Side-chain edits in a minibinder against a translational machinery protein

The target is a translational machinery protein, or possibly one domain of it: MSFFHAVLLIDHHTAKILQFDAKQVEIETVFEKTLHTRQHNSEVRTEHEFFTEVCNALDGITEILVVGSHMAQADFRRNIEKHHAAVAKRVVGWETVDHPTDAQLVAFARHYFAEHEREAQSPPAE

The starting minibinder: PSPLVRAFLARYEEVKNDPDKLRDWLDEADAEIADLDEKLFEAEEETDETIAIRRMLLVQFRKYYEARARYRRMMAALAQ

A model of the two together, with the target as the first chain:
């Protein structure tokens, strides 16, 4: 099932994706970058590998709102613009949000997308 | 901006440096956001009024998250 909208809450350690379809059904997917490090031989997945997994989970989503700290968003934006152009084209906004509950995140995202769709149906102001 | 949004933002500036008052402001902001969200849920069609309410709601959401980040930094500093 493809969802039209998703909000991605991203930081350097976790990613949370909340997906919405036309009926406003919510599906939550949580990813953790936290890699198991071996004792004595730490092996840490690269930031790029983490962001690739996130981007794979966003496949099929038409419009994406990215939220998170300014630094995490900047790092994610840089990565997807270089390595995941299809995902980058589907990001419709970047907002700074601090540790929301799922309910707060859903409420913000729903109203954000409603306003975005309204603006897209009106001619842009010059 | 609306007079309500201006008052909301002005109260934040008055309390943002006092963690107890900022916590109270956060509770009040959360309640007001919920009230605006309910008004939009109860609306049966989009009108100039619902468009204005949604824009106010988004401004309030953004300030609420800024305020929460500030509050958490203050609490982390106090825990040291």
């Amino acid at each position: 099932m493809s969802f039209f909208h998703a909000v991605l809450l991203i930081d350097h350690h976790t990613a949370k994706i909340l997906q919405f379809d036309a009926k406003q059904v919510e599906i939550e997917t949580v990813f953790e970058k936290t890699l198991h490090t071996r004792q004595h031989n730490s092996e840490v997945r690269t930031e790029h590998e983490f962001f690739t997994e996130v981007c794979n989970a966003l496949d099929g989503i038409t419009e994406i709102l990215v939220v998170g700290s300014h630094m995490a968003q900047a790092d994610f934006r840089r990565n997807i613009e270089k390595h995941h152009a299809a995902v980058a084209k589907r990001v419709v906004g970047w907002e700074t949000v601090d540790h929301p509950t799922d309910a707060q995140l859903v409420a913000f995202a729903r109203h954000y997308f409603a306003e975005h769709e309204r603006e897209a149906q009106s001619p842009p102001a010059e | 901006p609306s007079p309500l949004v201006r008052a909301f933002l002005a109260r934040y500036e008055e309390v943002k440096n006092d963690p107890d008052k900022l916590r109270d402001w956060l509770d009040e902001a959360d309640a007001e956001i919920a009230d605006l969200d309910e008004k939009l849920f109860e609306a049966e069609e989009e009108t100039d009024e619902t468009i204005a309410i949604r824009r106010m709601l988004l401004v309030q959401f953004r300030k609420y998250y800024e305020a929460r980040a500030r509050y958490r930094r203050m609490m982390a500093a106090l825990a040291q």

All the structures and binding effects described here were computed, and none was measured.

The first design changed R to N at position 62, in the binder's third helix, and its predicted affinity was lower than that of the starting sequence, our initial baseline. R62 had formed a salt bridge with the target's E95. The variant could not be placed reliably on the target, but asparagine is short and neutral, so losing that ion pair is the likely cost.

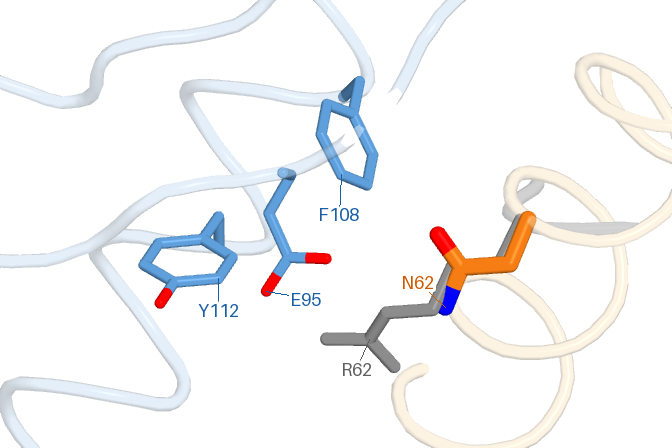
R to N at position 62, with the old side chain in gray, the new one in orange and target residues E95, F108 and Y112 in blue. Throughout, dashed lines are the polar contacts of just the one model drawn; the discussion ignores those that don't recur across predictions.

Changing L to D at position 57, in the same helix, was predicted to weaken binding greatly. The leucine had rested against the target's H111, and no trustworthy complex emerged with aspartate. A carboxylate is expensive to strip of water and probably made a poor substitute for a hydrocarbon against that ring.

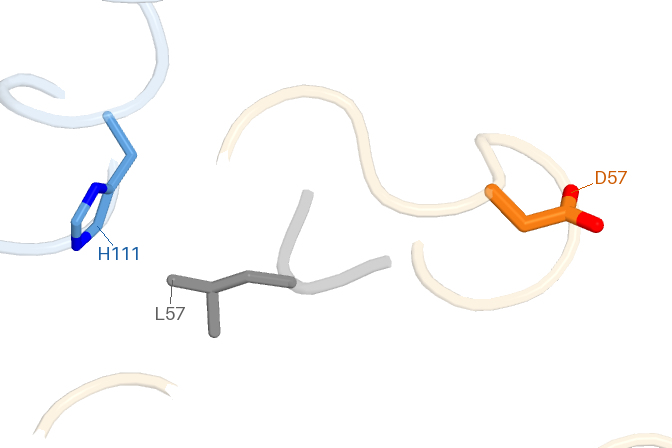
L to D at position 57, beside the target's H111.

With F to W at position 61, a turn further along, the predicted effect was strongly negative. F61 had lain against A107 and F108 on the target's helix. Tryptophan is also aromatic, so its larger ring may simply not have fitted, although the modelled complex was too uncertain to show a clash.

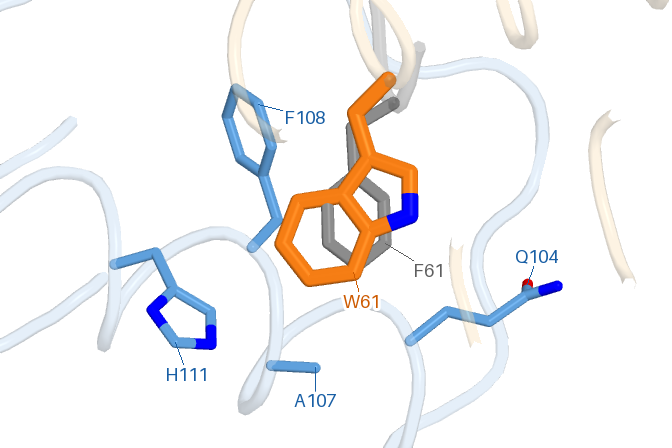
F to W at position 61, with target residues Q104, A107, F108 and H111.

The next design, R to Q at position 68, underperformed the baseline in silico by a wide margin. From the later part of helix 3, R68 had hydrogen-bonded to the target's Q104 and to the backbone of its loop residue H99. The variant had no dependable binding mode. Glutamine can donate hydrogen bonds too, which suggests that it lacked the necessary reach or charge.

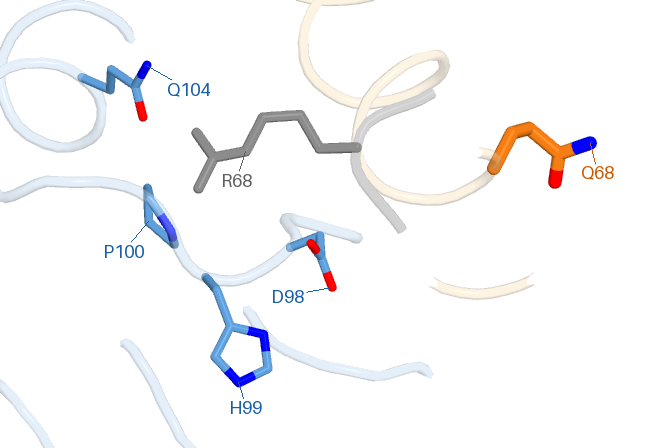
R to Q at position 68, near target residues D98, H99, P100 and Q104.

An edit of E to W at position 46, in the loop before helix 3, was expected to hurt badly. E46 had leaned on the target's R118, and where the tryptophan would sit remained unresolved. An acid may suit the neighborhood of that arginine better than a bulky ring, but the original contact hardly explains so large a loss.

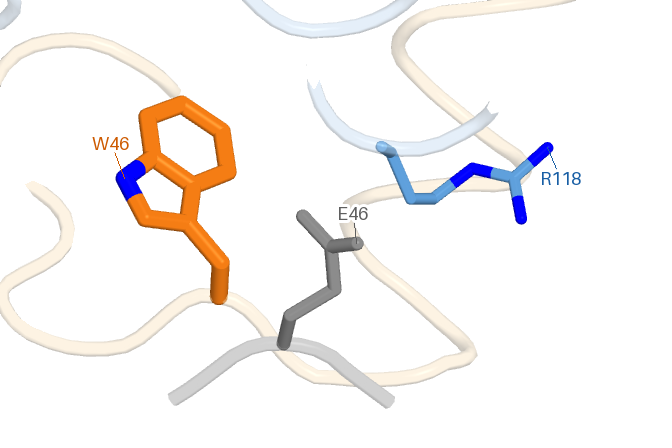
E to W at position 46, beside the target's R118.

Predicted affinity was also much lower with L to H at position 58. This helix 3 leucine had nestled among the target's F108, H111, Y112 and E115. The variant gave no credible complex, and I would infer that a flat, polar imidazole cannot fill this largely aromatic hollow as leucine does.

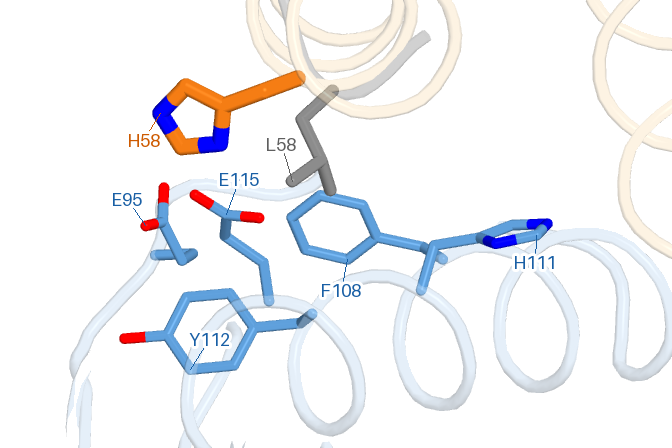
L to H at position 58, among target residues F108, H111, Y112 and E115.

Changing R to Y at position 54, a turn earlier, had a strongly negative predicted effect. R54 had stretched along the target's H111, A114 and E115 and hydrogen-bonded to the histidine. Tyrosine's contacts could not be established, but a rigid, neutral ring presumably cannot follow that surface the way a flexible arginine can.

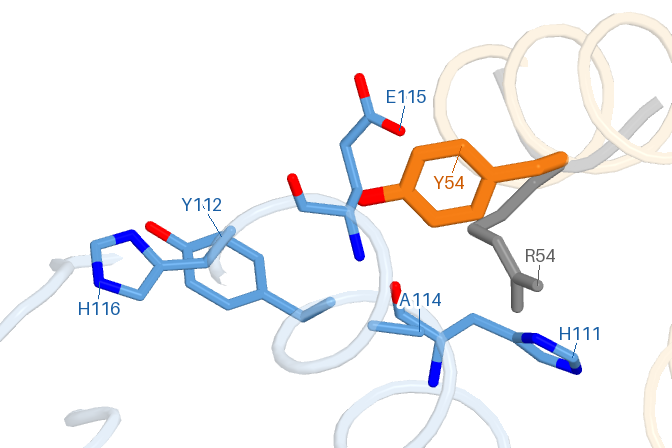
R to Y at position 54, with target residues H111, Y112, A114 and E115.

The design with R to P at position 72, late in helix 3, left predicted binding about the same. R72 had made a salt bridge with the target's D98 and had both touched and hydrogen-bonded to its H99, whereas proline kept no lasting contact. Those interactions apparently added little, and even a residue that usually disrupts helices was tolerated here. The starting sequence remained the baseline.

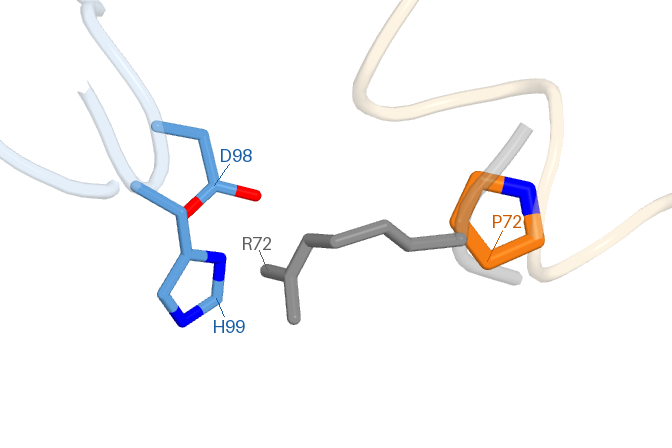
R to P at position 72, near the target's D98 and H99.

Back at position 54, R to W was predicted to weaken binding severely. The edit removed the arginine that ran along the target's H111, A114 and E115, and left the binder without a convincing placement. As with tyrosine, aromatic bulk seemed no replacement for a slender, positively charged side chain.

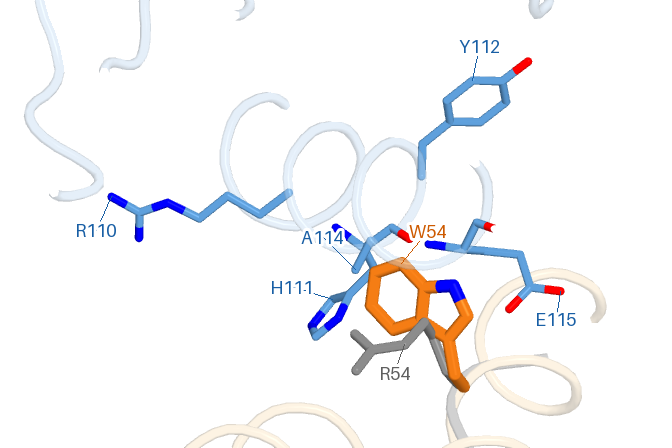
R to W at position 54, with target residues R110, H111, A114 and E115.

At position 68, R to K outperformed the baseline in silico. Lysine kept the hydrogen bond to the backbone of the target's H99, gave up the one to Q104 and settled against D98. Set beside the glutamine result, this suggests that a positive charge on a long side chain suits the acidic loop, and that the bond to Q104 was dispensable. K68 became part of the baseline.

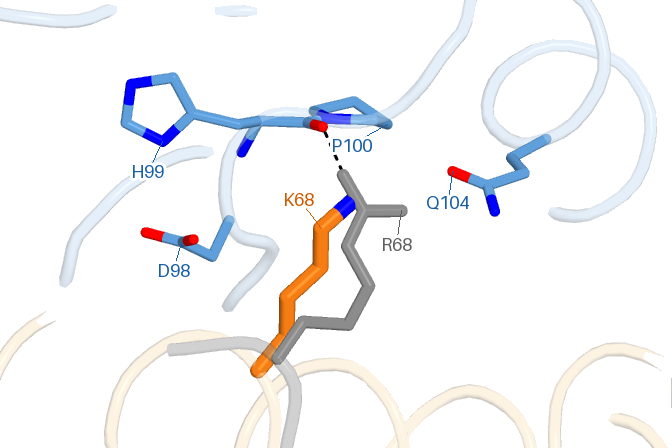
R to K at position 68, near target residues D98, H99, P100 and Q104.

On that background, F to Q at position 61 gave far lower predicted affinity. The phenyl ring that had covered the target's A107 and F108 was gone, and the docking became uncertain. With both a polar amide and the larger tryptophan faring poorly, this site appears to select for size as well as hydrophobicity.

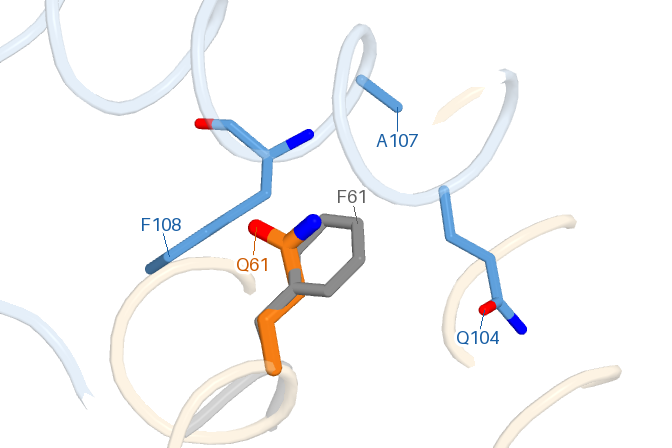
F to Q at position 61, with target residues Q104, A107 and F108.

The predicted effect of I to E at position 51, early in helix 3, was neutral. Glutamate lay against the target's R118 as isoleucine had, without forming a salt bridge, and the binder's R55 gained packing against the target's E115. The position seems tolerant of quite different chemistry. The edit was not carried forward.

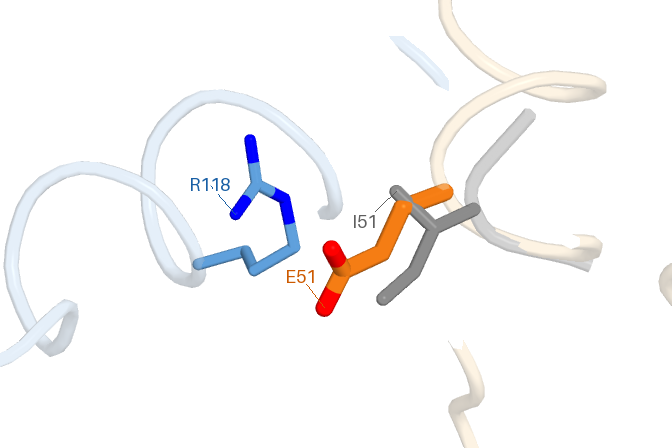
I to E at position 51, beside the target's R118.

The edit of R to Y at position 54 then recurred, now alongside K68, and was again expected to hurt greatly. In this baseline R54 lay along the target's H111, A114 and E115 without the hydrogen bond to H111, so losing that bond is unlikely to be the whole explanation. The variant's placement was again unreliable, leaving shape and charge as the plausible causes.

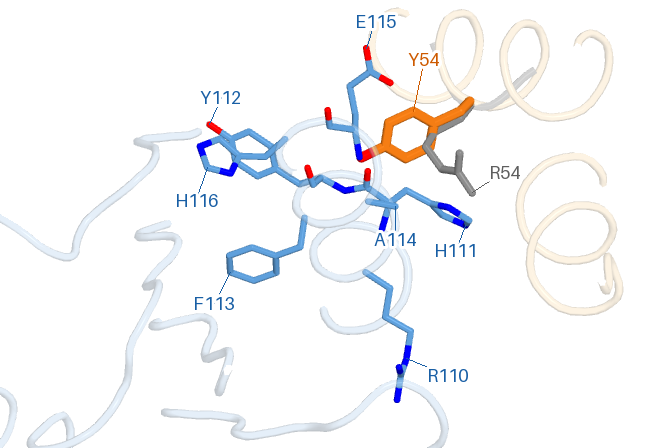
R to Y at position 54, among target residues R110, H111, A114 and E115.

A design carrying A to L at position 69 underperformed heavily in silico. This helix 3 alanine had sat against the target's D98. No clear bound arrangement emerged with leucine, but a space that suited a methyl group may have been too tight, or too polar, for a branched hydrocarbon.

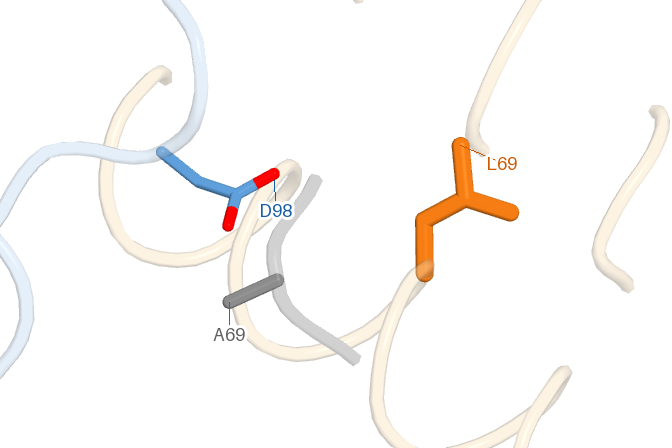
A to L at position 69, beside the target's D98.

In helix 2, F to M at position 41 was predicted to strengthen binding. The phenylalanine had made no persistent contact with the target, while methionine reached the target's R110. Arginine offers a nonpolar stem as well as a charged tip, and a flexible thioether can probably adapt to it more easily than a rigid ring. M41 joined K68 in the baseline.

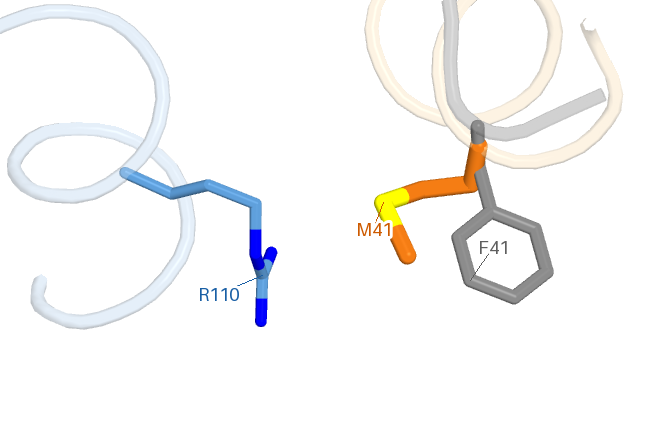
F to M at position 41, beside the target's R110.

For R to N at position 55, in helix 3, the predicted effect was negative. R55 had paired with the target's E115 despite lying near the positive R118, and asparagine engaged neither. Elsewhere, the binder's D37 gained a salt bridge with the target's R110, while the binder's R54 lost a hydrogen bond to H111, present again in this baseline, and came near R118. The bridge to E115 was apparently worth its accompanying repulsion, and R55 stayed.

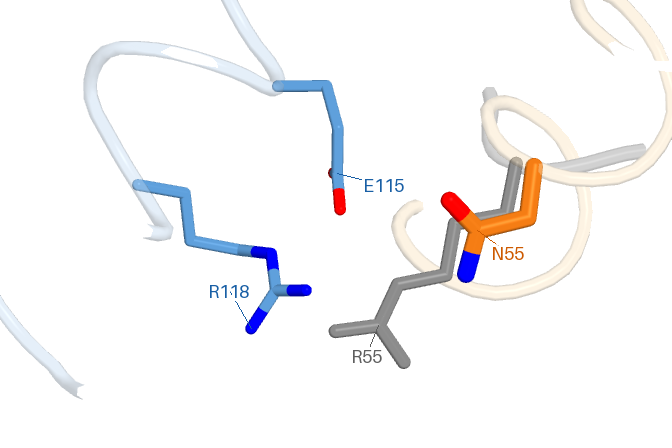
R to N at position 55, with the target's E115 and R118.

Changing L to Q at position 58 made predicted affinity much lower. As with histidine, removing the leucine from among the target's F108, H111, Y112 and E115 left no complex worth interpreting. Both polar replacements point toward a need for nonpolar packing in that hollow.

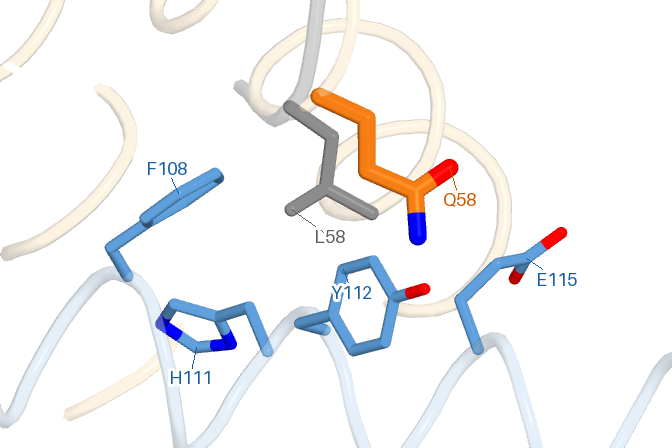
L to Q at position 58, among target residues F108, H111, Y112 and E115.

Next door, L to F at position 57 was expected to help. Where leucine had touched only the target's H111, phenylalanine also covered A107 and F108. The binder's F61 exchanged the target's A107 for V97, and its R54 traded the hydrogen bond to H111 for a salt bridge with E115, while approaching the like-charged R118. The binder's K68 lost a hydrogen bond it had by then made to the backbone of the target's D98. Broader nonpolar coverage probably explains the gain, which would also fit the poor showing of aspartate here. F57 was kept.

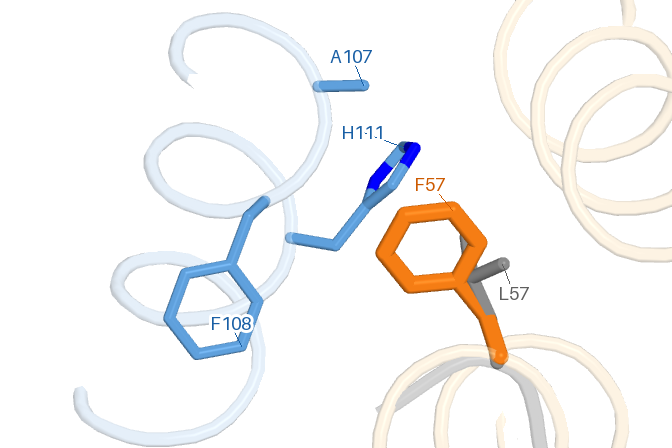
L to F at position 57, with target residues A107, F108 and H111.

The best design overall combined F to M at position 41, L to F at position 57 and R to K at position 68. It far outperformed the start in silico, and its interface was modelled with confidence.

Its sequence: PSPLVRAFLARYEEVKNDPDKLRDWLDEADAEIADLDEKLMEAEEETDETIAIRRMFLVQFRKYYEAKARYRRMMAALAQ

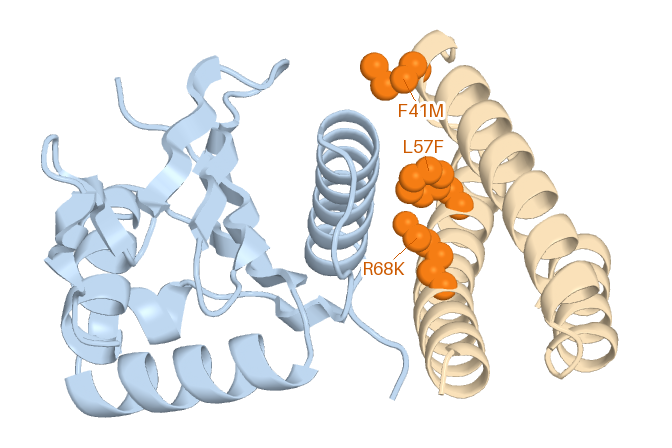
The whole final complex, with the target in pale blue, the binder in pale orange and the side chains that differ from the start as orange spheres.

For this target, the predictions favor a binder helix that lays a hydrophobic core against the target's A107, F108, H111 and Y112, with phenylalanine at position 57, leucine at 58 and phenylalanine at 61. Around that core they favor long, positive side chains, with arginines at 54 and 55 pairing with the target's E115 and one at 62 with its E95. Methionine at 41 extends the interface to the target's R110, and glutamate at 46 lies against its R118. The binder's D37 and L40 met the target's H111, and its Y65 covered the target's loop from V97 to P100, but none of these was varied.

Lysine was preferred at 68 and alanine at 69, although neither held a steady contact in the final model, so their roles are less certain. Positions 51 and 72 each tolerated the one edit tried. The predictions argue against polar or charged residues at 57, 58 and 61, against neutral amides at 55, 62 and 68, and against bulk where it seems not to fit: aromatic rings at 54, tryptophan at 46 or 61, and leucine at 69.